The target is NusA from Thermoprotei, a probable transcription termination protein; the sequence used here may cover only one domain. The binder is an antibody Fv, modelled against a site of helices and adjoining loops where hydrophobic side chains lie among acidic and basic ones.

Target sequence: MPEIKLTPEGMRFLSLFQDFTKVTARDCIIDEEGNRIVFLVDPSDMGLAIGKNGANVKRLRKVLNREVEVVAYSNSLEDMVKNLMMPARVRSIRLVQTDSKKTLYITVAGEDKGLAIGKNGKNVSRAKLILKRYMDVDSVVIV

Starting Fv: VH: QVQLVQSGAEVKKPGASVKVSCKASGYTFTSFVIHWVRQAPGQGLEWMGYINPSRGTAKYNEKFRGKATMTSDTSASTAYMELSSLRSDDTAVYYCAREGDPGLDYAYWGQGTTVTVSS VL: DIVMTQSPSTLSASVGDRVTITCKASQDVHFVLAWYQQKPGKAPKLLISDATNLESGVPSRFSGSGSGTEFTLTISSLQPDDFATYFCQQLLSLPDTFGQGTKLEIK

Modelled complex:
């Protein structure tokens, strides 16, 4: 797992997340442009992190006054992509490097392309932030 | 129905240890932490920490670090709290509690275990 | 640690009275506050969650209000069963600290 350096604000968010959910998140990504905070957790902690009927996430949204999302972490690029694209069904991925740029092509089920991109591109933007941070991916294309 | 049943009252001498149990039923034990709260005679409530049964890890109020040890046995659906090097000011009622579903608030409480430390 | 201060420490009232108990936090706790009732020899009982949400089975004469640093528990018409000690608790940040309690006595 690469070393993740956190700002004081990020550490505060991780502390609050732990106090509310009893889950220690691996990381939080502060998406200023999207006005959201994304917490990365182990897959086995997803249920506890979200809470019954999403109650923990709803409470965090109210306290933090911005959107809060929880994503399961994986060391495997393919599994990480599947986690990021849910509920869109990922059929395959292809990582292409030209010059110094890595582009990840994600093929989803035909009717799931809208889900994979998300409203105003918000889901693919999230995927780009996380894949850049963890997998050194510069661009993401939904096919 | 969610139920927390604690072990019975204990009388101990200074320097001894005590282990209080909290048996949970009516829910999946590993799905919730168990909080421990103390109440000295005529006093208010004080959070001591919690045990996370799914991970086997505890989080302590720093005031009680080194005094309290919190553990669990998932096969018995039971949380434990051991108090070491007892002093007379450890005399209190000790409660276990579980959070609501959903919520952070302590919706379910054990009946309390009175620990008396006297010479 | 976030300090929770209740007032008054003791309150004498008659059946039928409107009773108000105040809880002040040393820091902003948003809405993440609970109220408990405790009778002698018994465990605390949760009355109010998230500052204002009445727990199932709690009489409607109980209500909670406030946010941030100041919170109020109100009993609109005091009943004999309401004779007890009341605690507030913040749950925003560990340690989950309680107020010192308010003992409600019948006049």
């Amino acid at each position: 797992m690469p070393e993740i350096k956190l700002t004081p604000e990020g550490m505060r968010f991780l502390s609050l997340f732990q106090d509310f959910t009893k889950v220690t998140a691996r990381d939080c990504i502060i998406d200023e442009e999207g006005n959201r905070i994304v917490f990365l957790v182990d897959p086995s902690d997803m249920g506890l992190a979200i809470g019954k009927n999403g109650a923990n996430v709803k409470r965090l949204r109210k306290v933090l006054n911005r959107e809060v999302e929880v994503v399961a972490y994986s060391n495997s690029l393919e599994d990480m992509v599947k986690n990021l694209m849910m509920p869109a069904r990922v059929r395959s991925i292809r990582l292409v490097q030209t010059d110094s740029k890595k582009t990840l092509y994600i093929t989803v089920a035909g009717e799931d392309k809208g889900l994979a991109i998300g409203k105003n591109g918000k889901n693919v933007s999230r995927a780009k932030l996380i894949l850049k941070r963890y997998m050194d991916v510069d661009s993401v294309v939904i096919v | 129905q969610v139920q927390l049943v604690q072990s019975g009252a204990e009388v101990k001498k200074p320097g001894a240890s005590v282990k209080v149990s909290c048996k949970a039923s009516g829910y999946t034990f590993t799905s919730f932490v168990i909080h421990w709260v103390r109440q000295a005679p005529g006093q208010g409530l004080e959070w001591m920490g919690y045990i996370n049964p799914s991970r086997g890890t505890a989080k302590y109020n720093e005031k009680f670090r080194g005094k309290a040890t919190m553990t669990s046995d998932t096969s018995a659906s039971t949380a434990y709290m051991e108090l070491s090097s007892l002093r007379s000011d450890d005399t209190a009622v000790y409660y276990c509690a579980r959070e609501g579903d959903p919520g952070l608030d302590y919706a379910y409480w054990g009946q309390g275990t009175t620990v008396t430390v006297s010479s | 640690d976030i300090v929770m201060t209740q007032s008054p420490s003791t309150l004498s009232a008659s059946v039928g009275d409107r009773v108000t108990i105040t809880c002040k936090a040393s820091q902003d706790v948003h809405f993440v506050l609970a109220w408990y009732q405790q009778k002698p020899g018994k465990a605390p009982k949760l009355l109010i969650s998230d500052a204002t949400n009445l727990e199932s089975g709690v009489p409607s004469r109980f209500s909670g209000s406030g946010s941030g640093t100041e919170f109020t528990l109100t009993i609109s018409s005091l009943q004999p069963d309401d004779f007890a000690t009341y605690f507030c608790q913040q749950l925003l940040s560990l340690p989950d600290t309680f107020g010192q309690g308010t003992k409600l006595e019948i006049k």

All structures and binding effects described here are computed predictions, and none has been measured. Binder residues are marked HC (heavy chain) or LC (light chain) and numbered sequentially along each chain, without an antibody numbering scheme.

## Round 1: LC Leu92

LC leucine 92, which rests against target Leu16, Phe20 and Val63 from CDR-L3, is mutated to arginine. Predicted affinity is much lower than for the starting design, and the leucine stays. The variant cannot be placed reliably on the target, probably because a charged group is costly to bury against this hydrophobic patch.

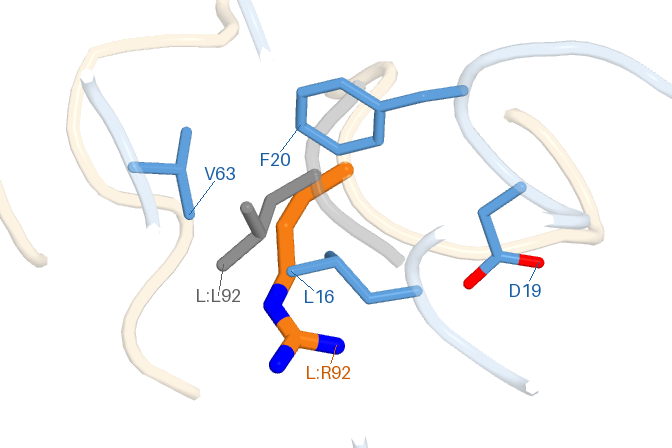
LC leucine 92 to arginine, with the old side chain in gray, the new one in orange, and target Leu16, Asp19, Phe20 and Val63 in blue. Throughout, dashed lines are the polar contacts of just the one model drawn; the text counts only contacts that most of the models share.

## Round 2: HC Val33

In CDR-H1, HC valine 33 to glutamine replaces a small side chain that lies against target Lys22. The mutation is computed to be strongly unfavorable and is dropped. No dependable binding mode emerges. Valine may suit the hydrocarbon stem of the lysine, which a longer, polar glutamine could crowd.

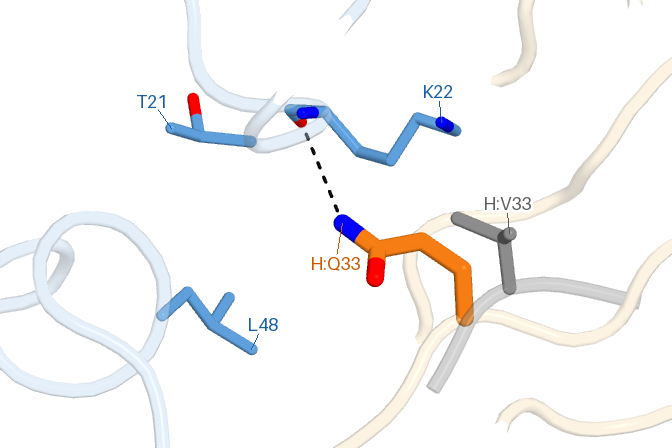
HC valine 33 to glutamine, with target Thr21, Lys22 and Leu48.

## Round 3: HC Arg55

HC Arg55 in CDR-H2 forms a salt bridge with target Asp45. With the mutation of arginine 55 to leucine, predicted affinity is far lower, so the starting design stands. The variant's position on the target is uncertain. Leucine cannot pair with a carboxylate, and the loss probably matters because no other residue in this design bridges to target Asp45.

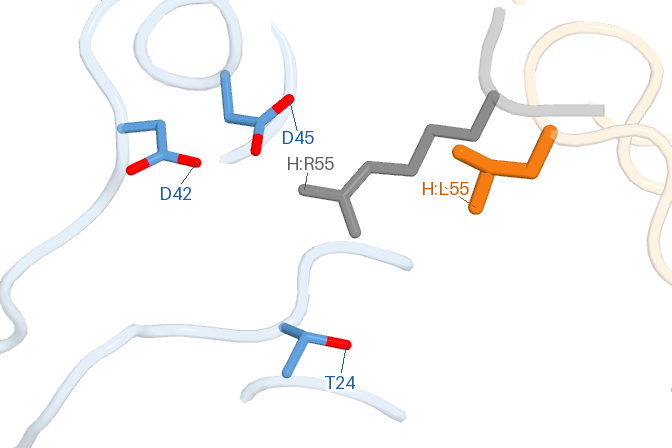
HC arginine 55 to leucine, with target Thr24, Asp42 and Asp45.

## Round 4: HC Arg55

HC arginine 55 to glycine removes the side chain paired with target Asp45 altogether. This is computed to be highly unfavorable and is not kept. Again the model settles on no clear complex. The similar results for leucine and glycine suggest that the missing charge pair matters more than the size of the replacement.

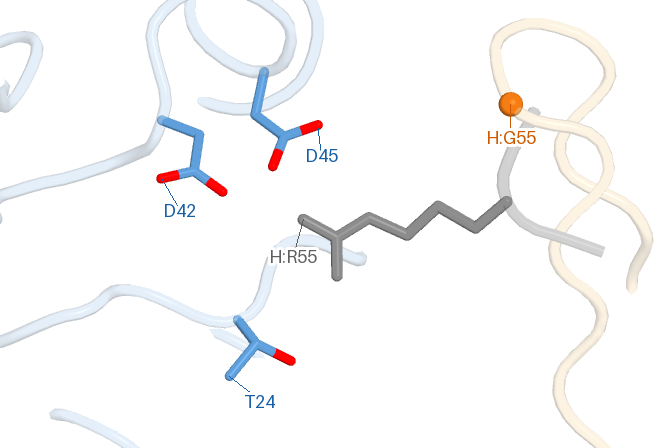
HC arginine 55 to glycine, beside target Thr24, Asp42 and Asp45.

## Round 5: HC Tyr50

The ring of HC Tyr50 in CDR-H2 lies against target Lys22, and this round changes tyrosine 50 to serine. Much lower predicted affinity results, and the tyrosine is retained. The variant has no trustworthy placement, but serine is presumably too short to replace the broad surface that the ring offers the lysine.

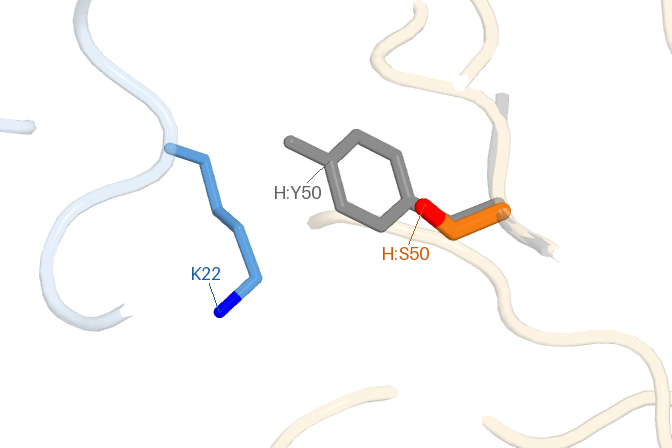
HC tyrosine 50 to serine near target Lys22, with the variant superimposed on the earlier design's pose.

## Round 6: LC His30

LC histidine 30 to phenylalanine alters a CDR-L1 residue in contact with target Val63. Predicted affinity is about the same, leaving the starting Fv as the best design so far. Phenylalanine meets the same valine, so either ring seems adequate for this contact.

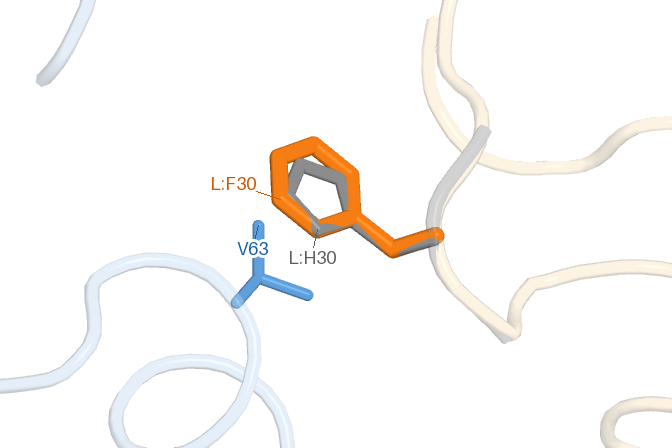
LC histidine 30 to phenylalanine, next to target Val63.

## Round 7: HC Ser31

HC serine 31, a CDR-H1 residue that only grazes target Leu48, is mutated to isoleucine. The change is computed to be very unfavorable and is discarded. No convincing complex is obtained, and the serine's faint contact does not explain so large an effect. A bulky, branched residue might disturb the loop's shape.

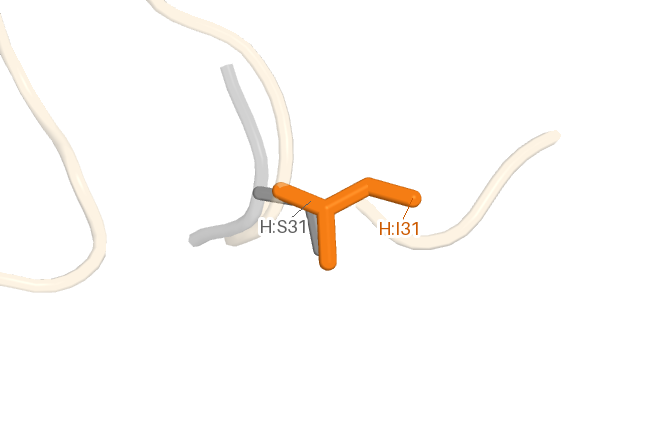
HC serine 31 to isoleucine, with no target residue near enough to be shown.

## Round 8: LC Leu94

In CDR-L3, LC Leu94 lies against target Asp19 and makes a backbone hydrogen bond to it. Mutating leucine 94 to serine is computed to be favorable, and this variant becomes the best design so far. Serine gives up the packing but keeps the hydrogen bond, while HC Lys59 gains a salt bridge with target Asp19. The smaller, polar residue probably gives the lysine access to the carboxylate.

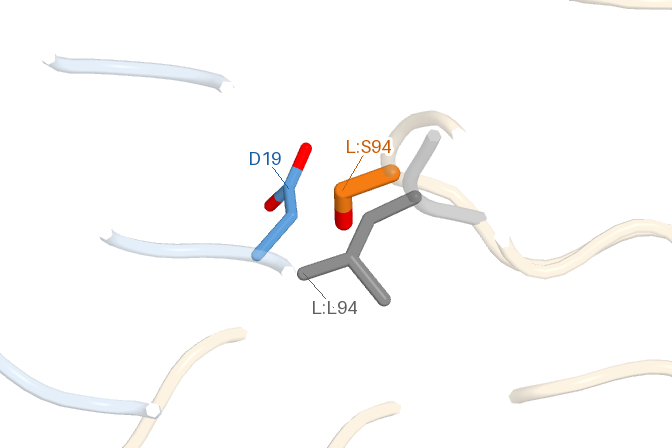
LC leucine 94 to serine, with target Asp19.

## Round 9: LC Leu92

With LC Ser94 in place, LC leucine 92 to phenylalanine enlarges the residue facing target Leu16, Phe20 and Val63. The mutation is computed to be roughly neutral and is not adopted. The ring covers the same residues, suggesting that the patch accepts a larger hydrophobic group without rewarding it.

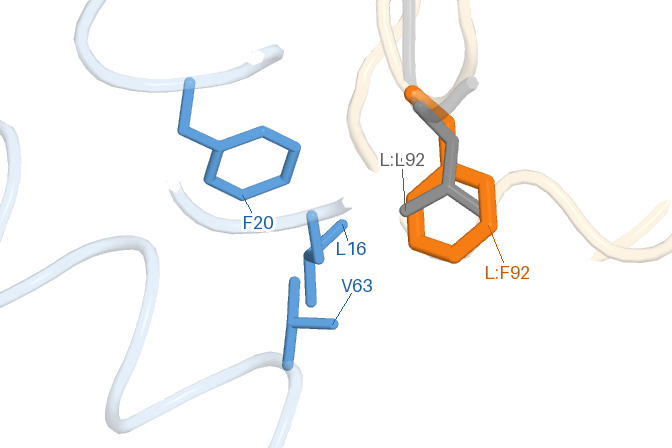
LC leucine 92 to phenylalanine, among target Leu16, Phe20 and Val63.

## Round 10: LC Leu92

LC leucine 92 to valine shortens the side chain that meets target Leu16, Phe20 and Val63. There is little change in predicted affinity, and leucine remains. Valine makes only glancing contact with target Leu16, Asp19 and Phe20. Taken with the arginine and phenylalanine variants, this suggests that nonpolar character counts for more here than a snug fit.

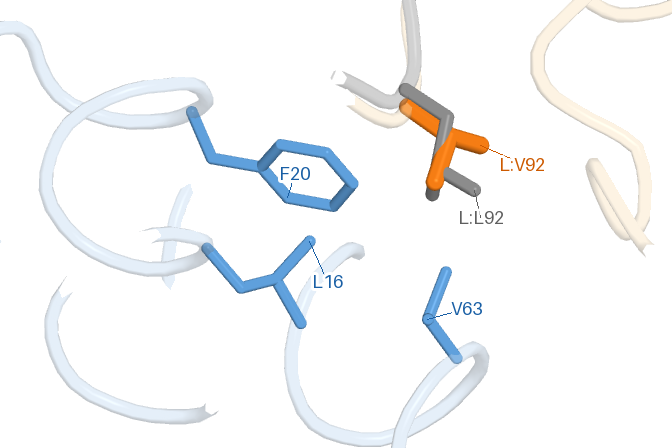
LC leucine 92 to valine, with target Leu16, Phe20 and Val63.

## Round 11: LC Ser93

LC serine 93 to isoleucine changes a CDR-L3 residue that lightly brushes target Asp19. Predicted affinity is lower than for the best design so far, which keeps its serine. Isoleucine finds no lasting contact with the target, and neighboring LC Ser94 loses its backbone hydrogen bond to target Asp19. The branched side chain may shift the loop out of position for that bond.

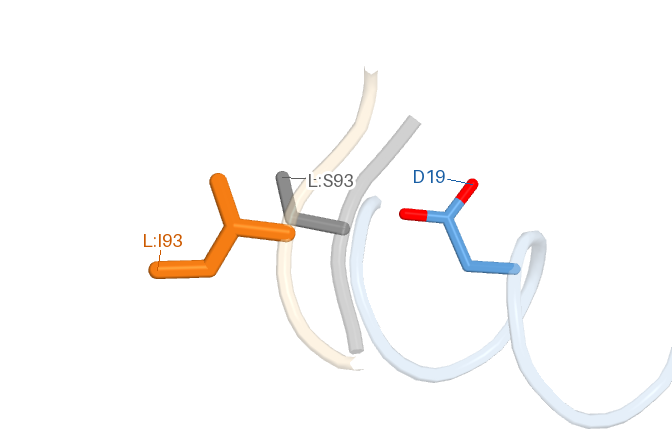
LC serine 93 to isoleucine, near target Asp19.

## Round 12: HC Asn52

HC Asn52 in CDR-H2 makes marginal contact with target Lys22. The mutation of asparagine 52 to tryptophan is computed to be strongly unfavorable and is set aside. Tryptophan does lie against target Leu48, so the contacts alone do not account for the result. Its rigid ring may be hard to accommodate near the charges of target Lys22 and Asp45.

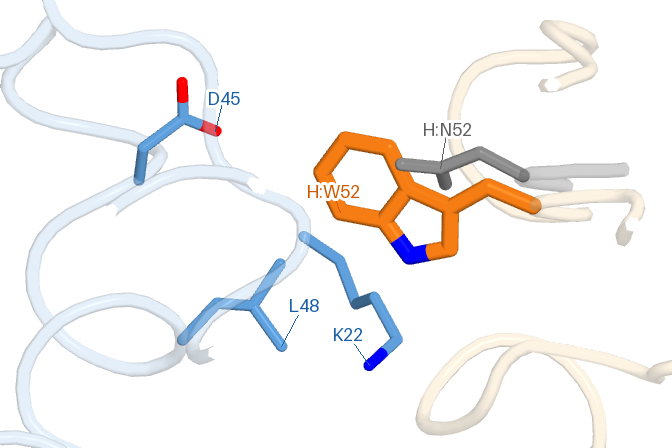
HC asparagine 52 to tryptophan, with target Lys22, Asp45 and Leu48.

## Round 13: HC Asn52

HC asparagine 52 to arginine replaces the same residue at the fringe of target Lys22. Predicted affinity is higher, and the mutation joins LC Ser94 in the best design so far. Arginine donates a hydrogen bond to the backbone of target Lys22 and forms a salt bridge with target Asp45. A large residue apparently fits here if it is flexible and can bring a positive charge to these acceptors.

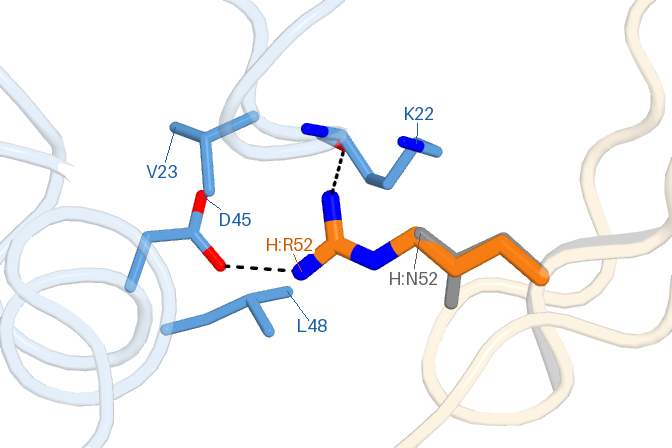
HC asparagine 52 to arginine, with target Lys22, Val23, Asp45 and Leu48.

## Round 14: LC Ser94

LC serine 94, whose backbone is hydrogen-bonded to target Asp19, is mutated back to leucine. The reversal is computed to be unfavorable, so serine is carried forward. Leucine keeps the hydrogen bond and again leans on the aspartate, and HC Arg52 picks up contact with target Leu48, but the salt bridge from HC Lys59 to target Asp19 disappears. As in round 8, the aspartate appears better served by a charged partner than by a hydrophobic cover.

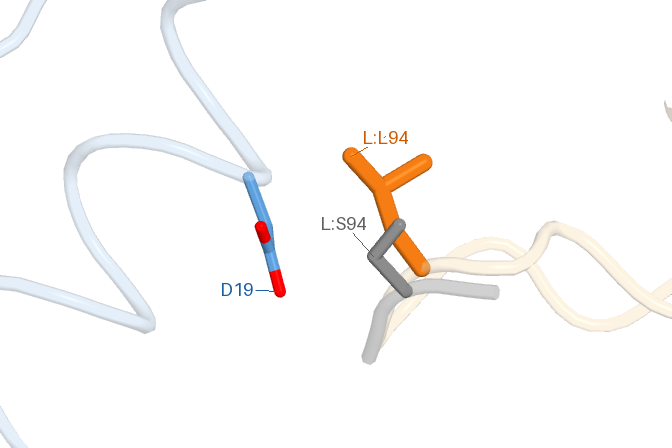
LC serine 94 to leucine, beside target Asp19.

## Round 15: HC Glu99

In CDR-H3, HC glutamate 99 to glycine removes a side chain that forms a salt bridge with target Lys22. The variant has lower predicted affinity and is not kept. Glycine makes no persistent target contact, although HC Arg52 gains packing against target Leu48. The lost charge pair is the likely cause, perhaps along with a looser loop.

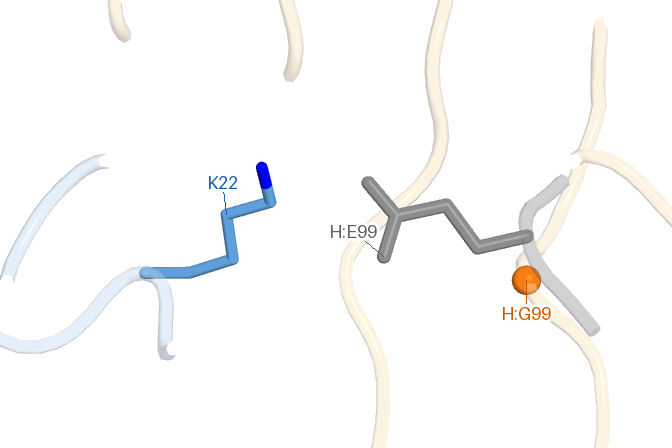
HC glutamate 99 to glycine, with target Lys22.

## Round 16: HC Arg55

In the best design so far, HC Arg55 forms salt bridges with target Asp42 and Asp45 and a hydrogen bond to target Ser44. Changing arginine 55 to asparagine leaves predicted affinity essentially level, and the arginine stays. Asparagine has no stable contact with the target. The contrast with rounds 3 and 4 may arise because HC Arg52 now also pairs with target Asp45, though asparagine is not tested without HC Arg52.

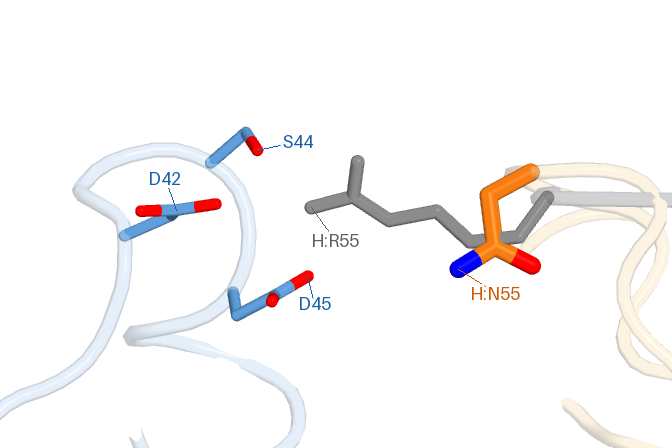
HC arginine 55 to asparagine, with target Asp42, Ser44 and Asp45.

## Round 17: HC Pro102

HC proline 102 to glutamate alters a CDR-H3 residue that sits against target Ala55. The mutation is computed to be favorable and is kept. Glutamate lies along target Lys52, Asn53 and Ala55, hydrogen-bonds to that asparagine and makes a backbone hydrogen bond to target Arg59. Elsewhere, HC Arg52 gains contact with target Leu48, while LC Val32 loses its packing against target Phe20 and LC Asp50 its salt bridge with target Arg59.

The gains seem to outweigh these losses. An acidic side chain plausibly suits this basic stretch of the target, and removing the proline ring may free the backbone for hydrogen bonding.

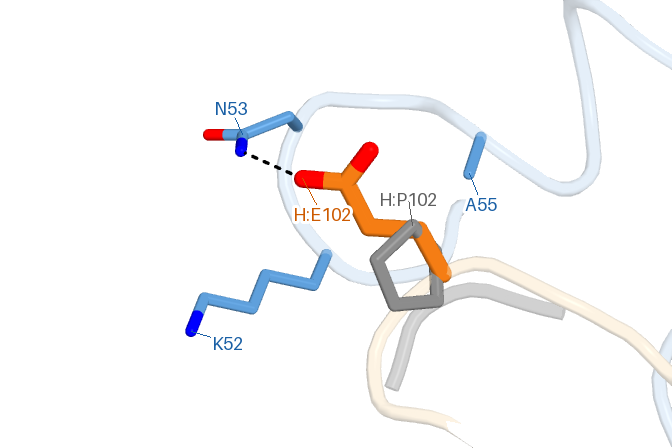
HC proline 102 to glutamate, with target Lys52, Asn53 and Ala55.

## The best design overall

The best design combines LC leucine 94 to serine, HC asparagine 52 to arginine and HC proline 102 to glutamate. Its predicted affinity is much higher than that of the starting Fv, and its interface is modelled with confidence.

Final Fv: VH: QVQLVQSGAEVKKPGASVKVSCKASGYTFTSFVIHWVRQAPGQGLEWMGYIRPSRGTAKYNEKFRGKATMTSDTSASTAYMELSSLRSDDTAVYYCAREGDEGLDYAYWGQGTTVTVSS VL: DIVMTQSPSTLSASVGDRVTITCKASQDVHFVLAWYQQKPGKAPKLLISDATNLESGVPSRFSGSGSGTEFTLTISSLQPDDFATYFCQQLLSSPDTFGQGTKLEIK

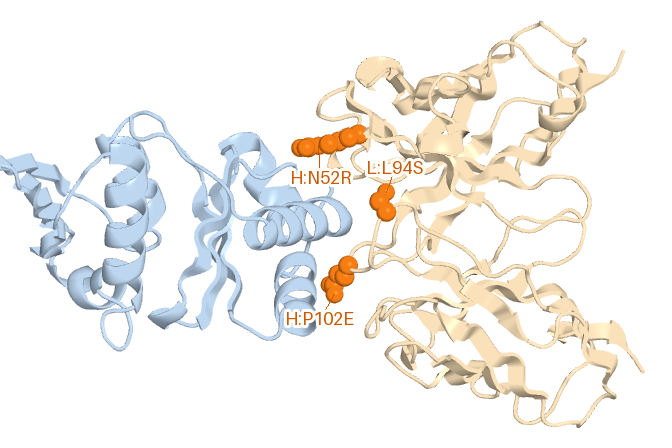
The whole final complex, with the target in pale blue, the binder in pale orange and the side chains that differ from the start as orange spheres.

## What the predictions favor

Around target Lys22, the predictions favor packing from HC Val33 and HC Tyr50 together with a negative charge at HC Glu99. Target Asp45 calls for a positive partner, supplied by HC Arg52 and HC Arg55; with the former present, the latter can give way to asparagine. Target Asp19 is best met by a small polar residue at LC position 94, which keeps the backbone hydrogen bond and appears to leave room for HC Lys59. Beside target Lys52 and Asn53, glutamate is preferred to proline at HC position 102.

The patch of target Leu16, Phe20 and Val63 favors a nonpolar residue at LC position 92, where leucine, phenylalanine and valine fare alike, and LC position 30 accepts histidine or phenylalanine. HC Leu104 and LC Phe31 add packing nearby and HC Asp101 pairs with target Lys52, but these positions are not varied.

The predictions argue against arginine on the hydrophobic patch, tryptophan at HC position 52, and isoleucine in place of HC Ser31 or LC Ser93, however little those serines touch the target. They also disfavor disturbing the residues around target Lys22 or leaving target Asp45 without a positive partner.